Q: The target is bacterial aspartate 1-decarboxylase, and the binder is an 83-residue minibinder.

Target sequence: MLREMLGGKIHSATLTETRLDYEGSCAVDRDLLDAAGIAVYERVHIYNINNGNRLDTYAIPAKRGSGKIGLNGAAARLGQAGDKVIIASYVQISDEELPKHRCKVVLVDGRNRVTKLISHKSERPK

Starting design: GEEEKKKFEKEVEETIKILEALEDKEITEEQAEQISEKYAKLLKEAQELDVYTEAQQKLFELRSKFADKANALLQKQEEQLNQ

The predicted pose of the binder on its target:
Amino acid sequence: MLREMLGGKIHSATLTETRLDYEGSCAVDRDLLDAAGIAVYERVHIYNINNGNRLDTYAIPAKRGSGKIGLNGAAARLGQAGDKVIIASYVQISDEELPKHRCKVVLVDGRNRVTKLISHKSERPK
Amino acid sequence: GEEEKKKFEKEVEETIKILEALEDKEITEEQAEQISEKYAKLLKEAQELDVYTEAQQKLFELRSKFADKANALLQKQEEQLNQ
Repeated sequence: MLREMLGGKIHSATLTETRLDYEGSCAVDRDLLDAAGIAVYERVHIYNINNGNRLDTYAIPAKRGSGKIGLNGAAARLGQAGDKVIIASYVQISDEELPKHRCKVVLVDGRNRVTKLISHKSERPK
Repeated sequence: GEEEKKKFEKEVEETIKILEALEDKEITEEQAEQISEKYAKLLKEAQELDVYTEAQQKLFELRSKFADKANALLQKQEEQLNQ
């Protein structure tokens, strides 16, 4: 049996730009993608904390250390620079893999610099 | 396992010492790139090894300072090209 589990997330990052005239994607400072274990072109879910909008798209890399978080294309309508967002990736995990699965949480400051890495162990239902 | 985690922790502490020695100095573009590449490697290793230590907090602080230095270098170069 497969379960859809949180793989990694970047918590409360600051959206730095939006580009309506670009193909739909989420540009993310590659240091943040690496820290969260999110691959380039991996599907990500974006939760906008400021306005409650939710969307899914795919991640593309931005320059390491830039702090860039951008929403492109139609996604650009769902936020504005300055909004706080959660960027999350989900993975399918088998029952055999579940005892080894850990999700990764990346905490960032207002400039989207990593301040803490957290790893949480998955637990079976009791 | 434990040997890999100890090697990683030692590498983090060695990197911190190197960055602390450069903290108050101007850096070149080449140094900025080397620092960026080293940090990226350590982030991937931390994620793959599932190792999260207090020493990494200092590494994150130093990385933020060096990212600021690198971004300032790029901004000065862009301003000169746009004059």

How does the starting design sit?

A: Every structure and outcome here is computed, with no binding measured. On the binder's second helix, Tyr39, Ala40, Leu43 and Gln47 meet a patch including the target's Asp31, Ala35 and Arg64. In the following loop, Asp50 and Tyr52 reach the target's strands around Lys104. The third helix lays Phe60 across target residues Val114 to Leu117, then runs along the loops bearing the target's Arg113 and Gly65.

Q: Suppose I say Q75N would impair recognition of the target. True?

A: True, predicted recognition is badly impaired, and the mutant has no reliable pose. The binder's Gln75, on the third helix, makes no lasting target contact, so the contacts don't explain this.

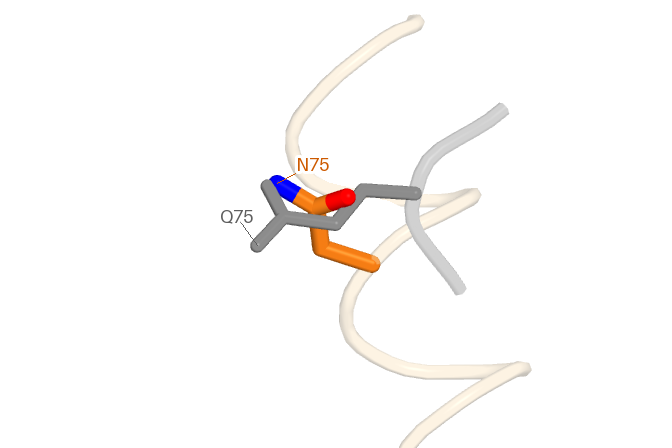
Q75N is overlaid on the earlier pose, with the old side chain gray and the new one orange; target residues are blue in close-ups, though none is near enough here. The close-ups each come from a single predicted structure, whose polar contacts are dashed; the discussion ignores those that don't recur across predictions.

Q: Do the L74E mutant and the working design bind about equally?

A: No, the mutant is predicted to bind better. Leu74, on the binder's third helix, rests against the target's Lys63, whereas glutamate forms a salt bridge with it. Answering that positive charge probably accounts for the gain. L74E joins the working design.

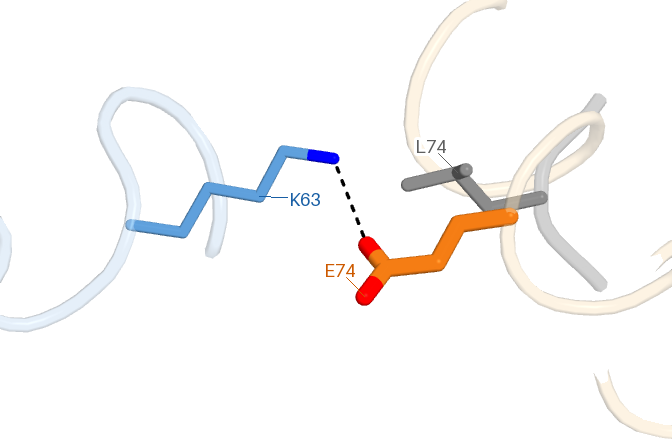
L74E is shown with the target's Lys63.

Q: Is Y52N an improvement?

A: No, it is a large predicted step backward. The binder's loop residue Tyr52 lies against the target's Leu117, while asparagine holds no lasting contact, and the pose shifts. The binder's Leu43 and Gln47 find new contacts, but Phe60 leaves Leu117, and Asp50 loses its bonds to the target's Lys104 and Ser119. The ring may help seat this region.

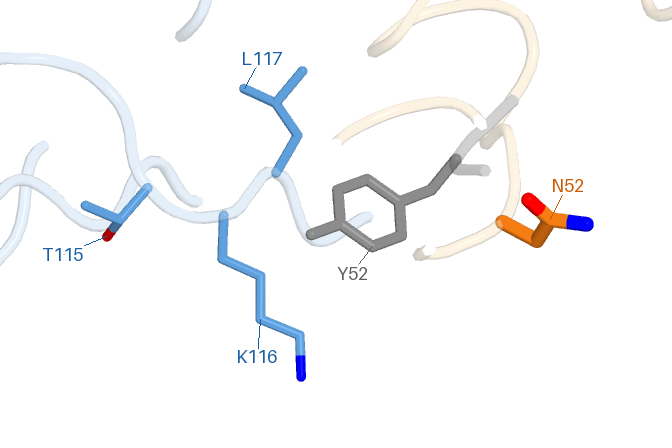
Y52N is shown with the target's Thr115, Lys116 and Leu117.

Q: Which direction does binding move with R63S?

A: Sharply downward in the prediction, with no dependable pose. The binder's Arg63, on the third helix, forms a salt bridge with the target's Asp31. Serine presumably lacks both the reach and the charge to replace it.

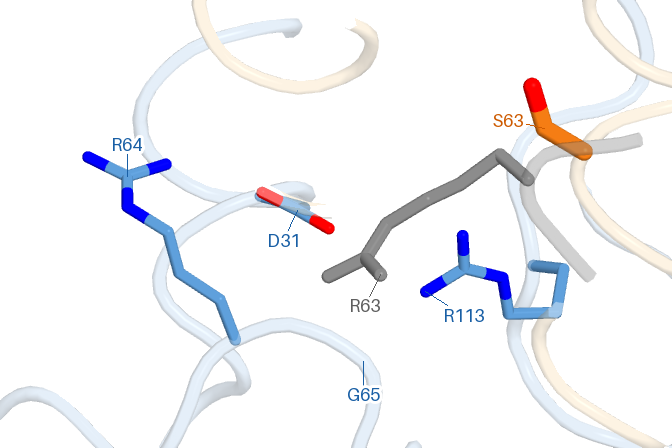
R63S is shown with the target's Asp31, Arg64, Gly65 and Arg113.

Q: Does N71L make this a weaker binder?

A: Yes, it is predicted to be weaker. Asn71, on the binder's third helix, hydrogen-bonds to the backbone of the target's Gly65. Leucine's side chain cannot do that, and only grazes the target's Gly65, Ser66 and Arg113.

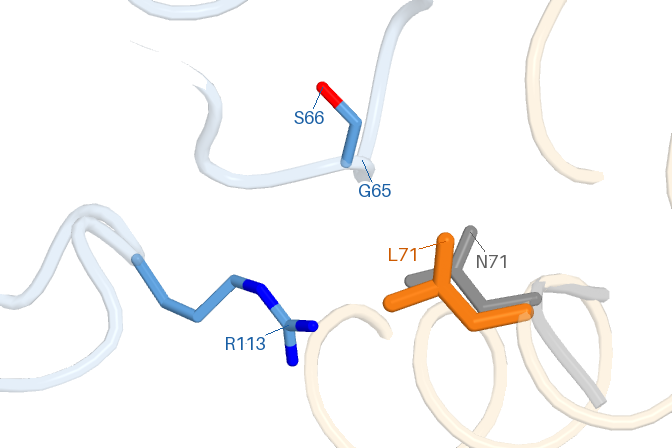
N71L is shown with the target's Gly65, Ser66 and Arg113.

Q: Does Q47R compromise recognition?

A: No, predicted recognition improves. Gln47, on the binder's second helix, has a backbone hydrogen bond with the target's Lys104. Arginine instead bonds to the backbone of the target's Asp34 and lies against Gly37 and Lys104, so its longer reach may be what helps. The binder's Glu74 also settles against the target's Lys63. The working design now carries L74E and Q47R.

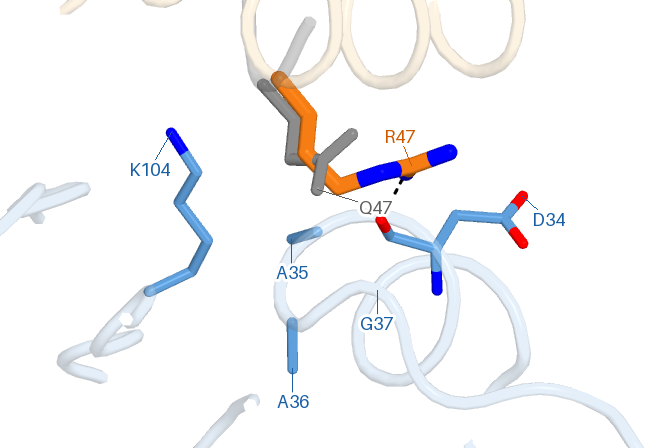
Q47R is shown with the target's Asp34, Gly37 and Lys104.

Q: A67L would impair recognition. Is that true?

A: True, the model has recognition impaired. Ala67, on the binder's third helix, sits against the target's Gly65. Leucine adds contact with the target's Arg113, but the binder's Ser64 stops nestling against that arginine, Asn71 loses its hydrogen bond, and Glu74 no longer rests on the target's Lys63. The extra bulk seems to displace its neighbors.

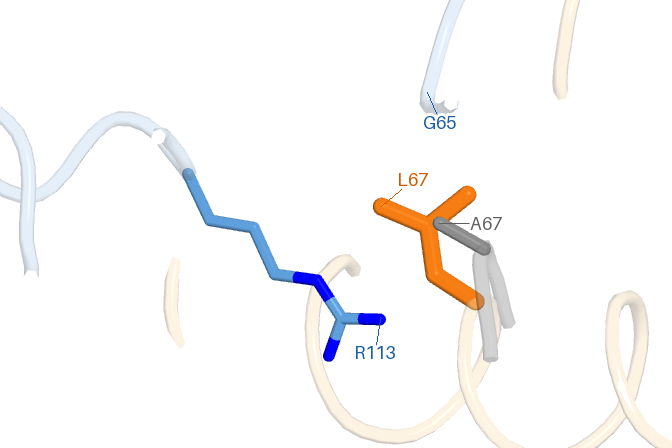
A67L is shown with the target's Gly65 and Arg113.

Q: With Arg47 in place, the N71L mutant and the working design bind about equally. True or false?

A: False, the mutant is expected to bind worse. Leucine now rests on the target's Ser66, but the hydrogen bond to the Gly65 backbone is again missing. Nonpolar contact appears to be a poor substitute for it.

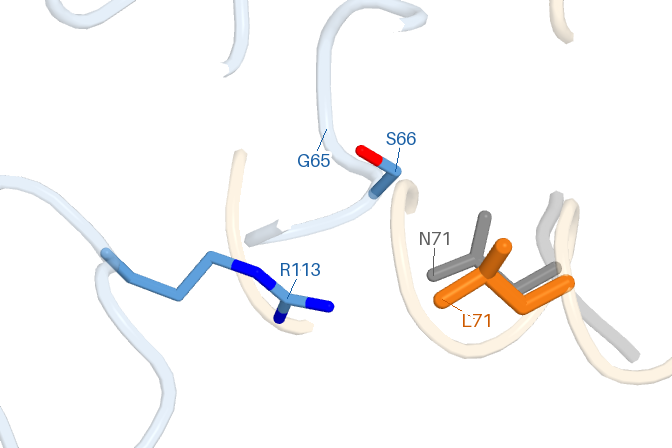
N71L is shown with the target's Gly65, Ser66 and Arg113.

Q: Is Y52N an improvement on this working design?

A: No, the prediction is again a large setback. Tyrosine here covers the target's Leu117 and Ser119, and asparagine holds neither. The binder's Gln56 picks up Leu117 and Arg47 gains a backbone bond with the target's Lys104. However, the binder's Ser64 loses bonds to the target's Arg111 and Arg113, and Asp50 lies less snugly against the target's Arg102.

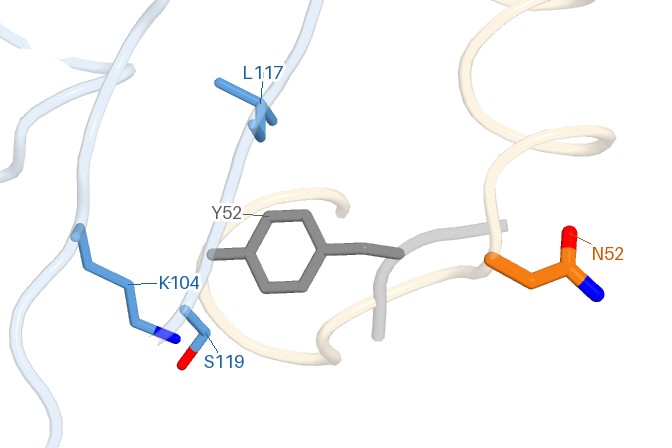
Y52N is shown with the target's Lys104, Leu117 and Ser119.

Q: Which way does binding move with A40G?

A: Predicted binding stays about flat. Ala40, on the binder's second helix, touches the target's Arg64, while glycine only brushes Asp31, Asp34 and Arg64. The binder's Arg47 gains a backbone bond with the target's Lys104. The methyl group seems to contribute little, though the working design keeps alanine.

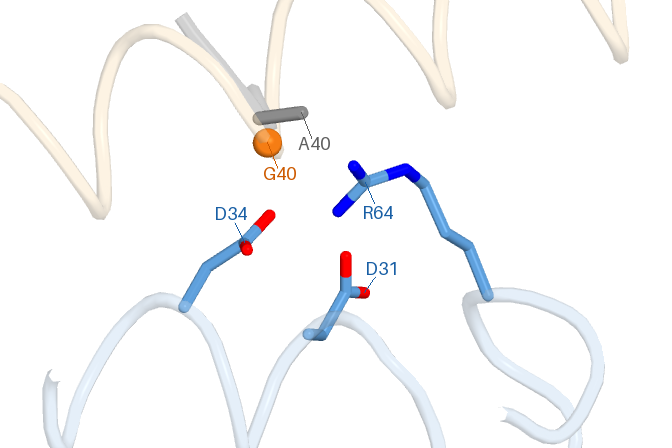
A40G is shown with the target's Asp31, Asp34 and Arg64.

Q: Does R63Y weaken binding?

A: Yes, computed binding is weaker. The salt bridge to the target's Asp31 gives way to a glancing contact, and the binder's Ser64 loses its bond to the target's Arg111. Tyrosine is large and serine small, yet both fall short, which suggests that charge matters here.

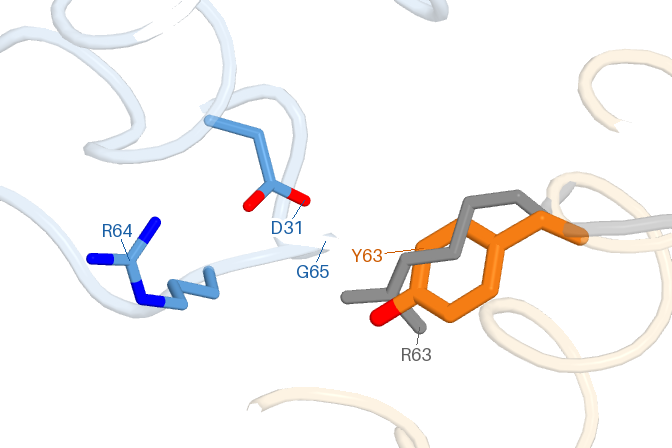
R63Y is shown with the target's Asp31, Arg64 and Gly65.

Q: Does R47I compromise recognition?

A: Yes, modelled recognition suffers. Isoleucine rests on the target's Ala35, giving up arginine's contacts with Asp34, Gly37 and Lys104. The binder's Leu43 slides from the target's Asp31 toward Asp34, and both Asp50 and Ser64 lose a contact. Position 47 appears to want a long side chain with a polar tip.

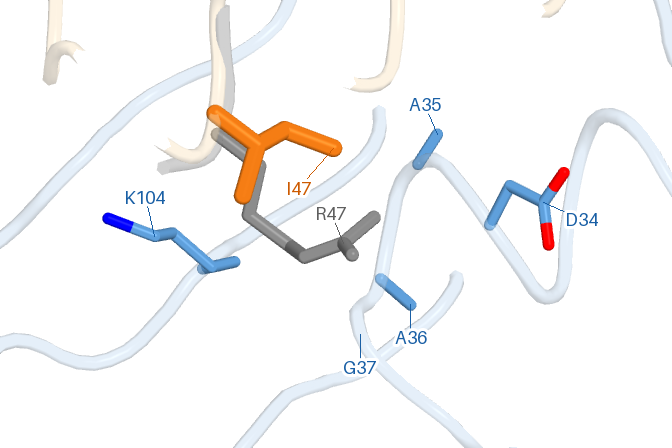
R47I is shown with the target's Asp34, Ala35, Gly37 and Lys104.

Q: Would it be true to say D50A impairs recognition?

A: Yes, severely, according to the prediction. The binder's loop residue Asp50 forms salt bridges with the target's Arg102 and Lys104 and a hydrogen bond with Ser119. Alanine scarcely reaches Arg102, so removing one carboxylate undoes a whole polar network.

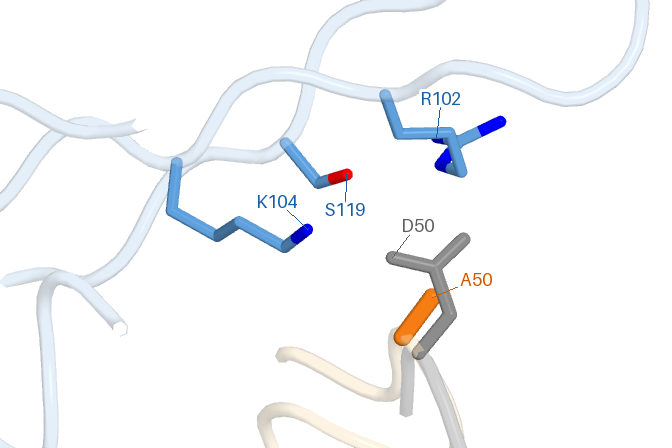
D50A is shown with the target's Arg102, Lys104 and Ser119.

Q: The Y52H mutant and the working design bind about equally. True or false?

A: True, they are predicted to be about equal. Histidine gives up the target's Ser119 but stays on Leu117 and hydrogen-bonds to its backbone. The binder's Ser64 and Glu74 each lose a contact. Set beside asparagine, this suggests that a ring reaching Leu117 is what counts. Tyrosine stays in the working design.

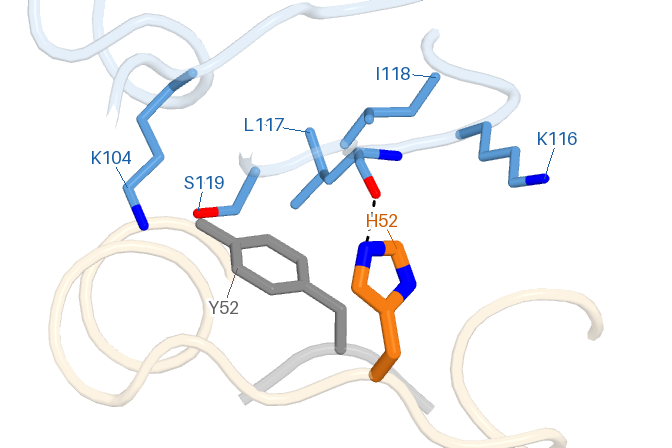
Y52H is shown with the target's Lys104, Leu117 and Ser119.

Q: Is F60I an improvement?

A: No, it is a predicted step backward. Phe60, on the binder's third helix, spans the target's Val114, Thr115, Lys116 and Leu117, while isoleucine reaches only Val114 and Leu117. The binder's Leu43 gains the target's Asp34, and Ser64 loses its bond to the target's Arg111. A broad, flat ring probably covers this strand better.

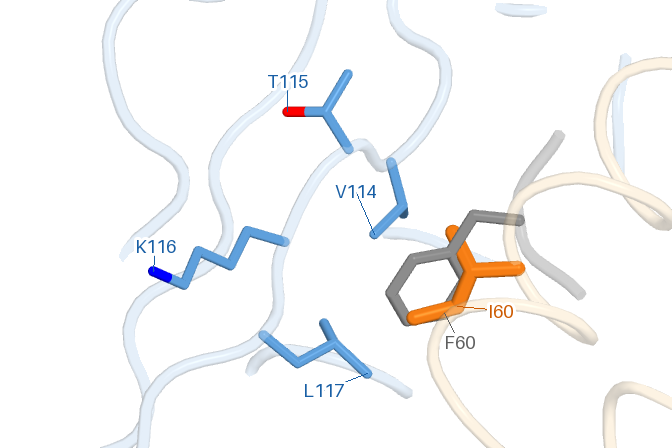
F60I is shown with the target's Val114 through Leu117.

Q: Where does L43D take binding?

A: Steeply downward in the prediction, and no trustworthy pose emerges. Leu43, on the binder's second helix, lies against the target's Asp31 and Ala35. Aspartate would remove that nonpolar contact and put a negative charge near the target's Asp31 and Asp34, likely causing repulsion.

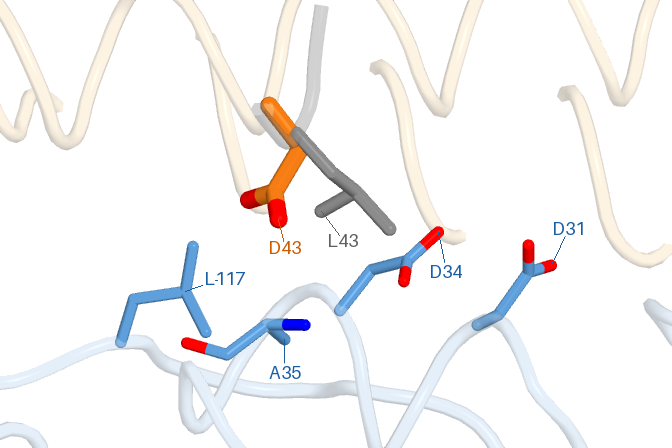
L43D is overlaid on the earlier pose, with the target's Asp31, Asp34, Ala35 and Leu117.

Q: Does Q57K make the binder weaker?

A: No, expected binding is essentially unchanged. Gln57, on the binder's third helix, hydrogen-bonds to the backbone of the target's Thr115, which lysine only skims. That bond seems dispensable, but with no gain the working design keeps glutamine.

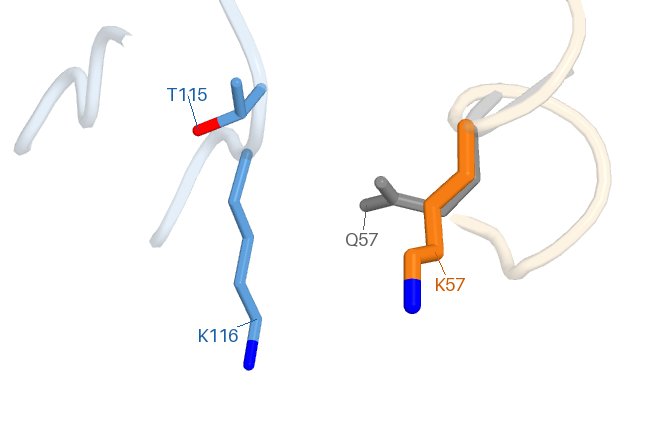
Q57K is shown with the target's Thr115 and Lys116.

Q: Does D68Q compromise recognition?

A: Yes, predicted recognition is heavily compromised. Asp68, on the binder's third helix, forms salt bridges with the target's Arg111 and Arg113. Neutral glutamine manages only a hydrogen bond to Arg111, and the binder's Ser64 loses its bonds to both arginines. The negative charge probably organizes this cluster.

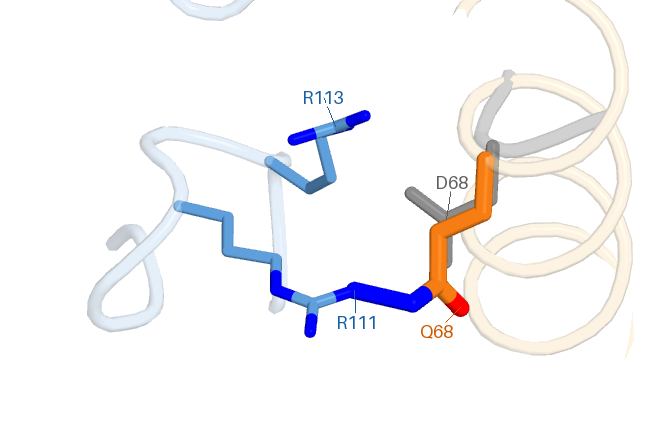
D68Q is shown with the target's Arg111 and Arg113.

Q: Which design is best overall?

A: The one carrying L74E and Q47R, which has a confidently modelled interface and is predicted to bind far better than the start. In this model its Glu74 rests against the target's Lys63, without the earlier salt bridge.

Final design: GEEEKKKFEKEVEETIKILEALEDKEITEEQAEQISEKYAKLLKEARELDVYTEAQQKLFELRSKFADKANALEQKQEEQLNQ

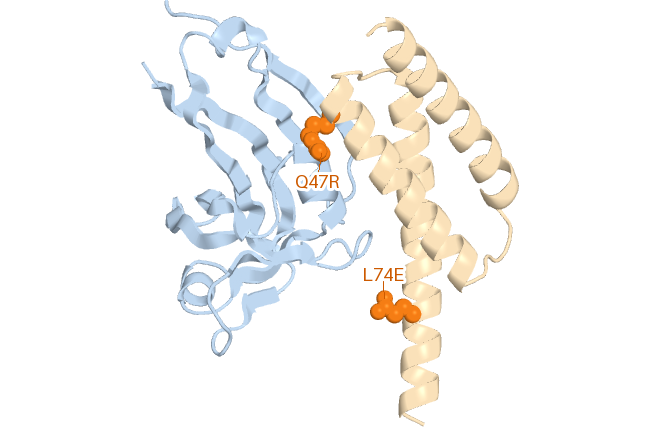
The final complex is shown with the target pale blue, the binder pale orange and the replaced side chains, Arg47 and Glu74, as orange spheres.

Q: What does this target want from a binder?

A: The predictions favor complementary charges: binder Asp50 facing the target's Arg102 and Lys104, Asp68 facing Arg111 and Arg113, Arg63 facing Asp31, and Glu74 near Lys63. They also favor nonpolar Leu43 against the target's helix, Phe60 across its strand, and tyrosine or histidine at 52 on its Leu117. Binder Arg47 and Asn71 supply hydrogen bonds to the target's backbone, while positions 40 and 57 tolerate the replacements tried.

The predictions argue against neutralizing binder positions 50, 63 or 68, putting an acid at 43, losing the rings at 52 or 60, adding bulk at 67, or placing branched nonpolar side chains at 47 or 71. They also disfavor asparagine at 75, for reasons the contacts leave open.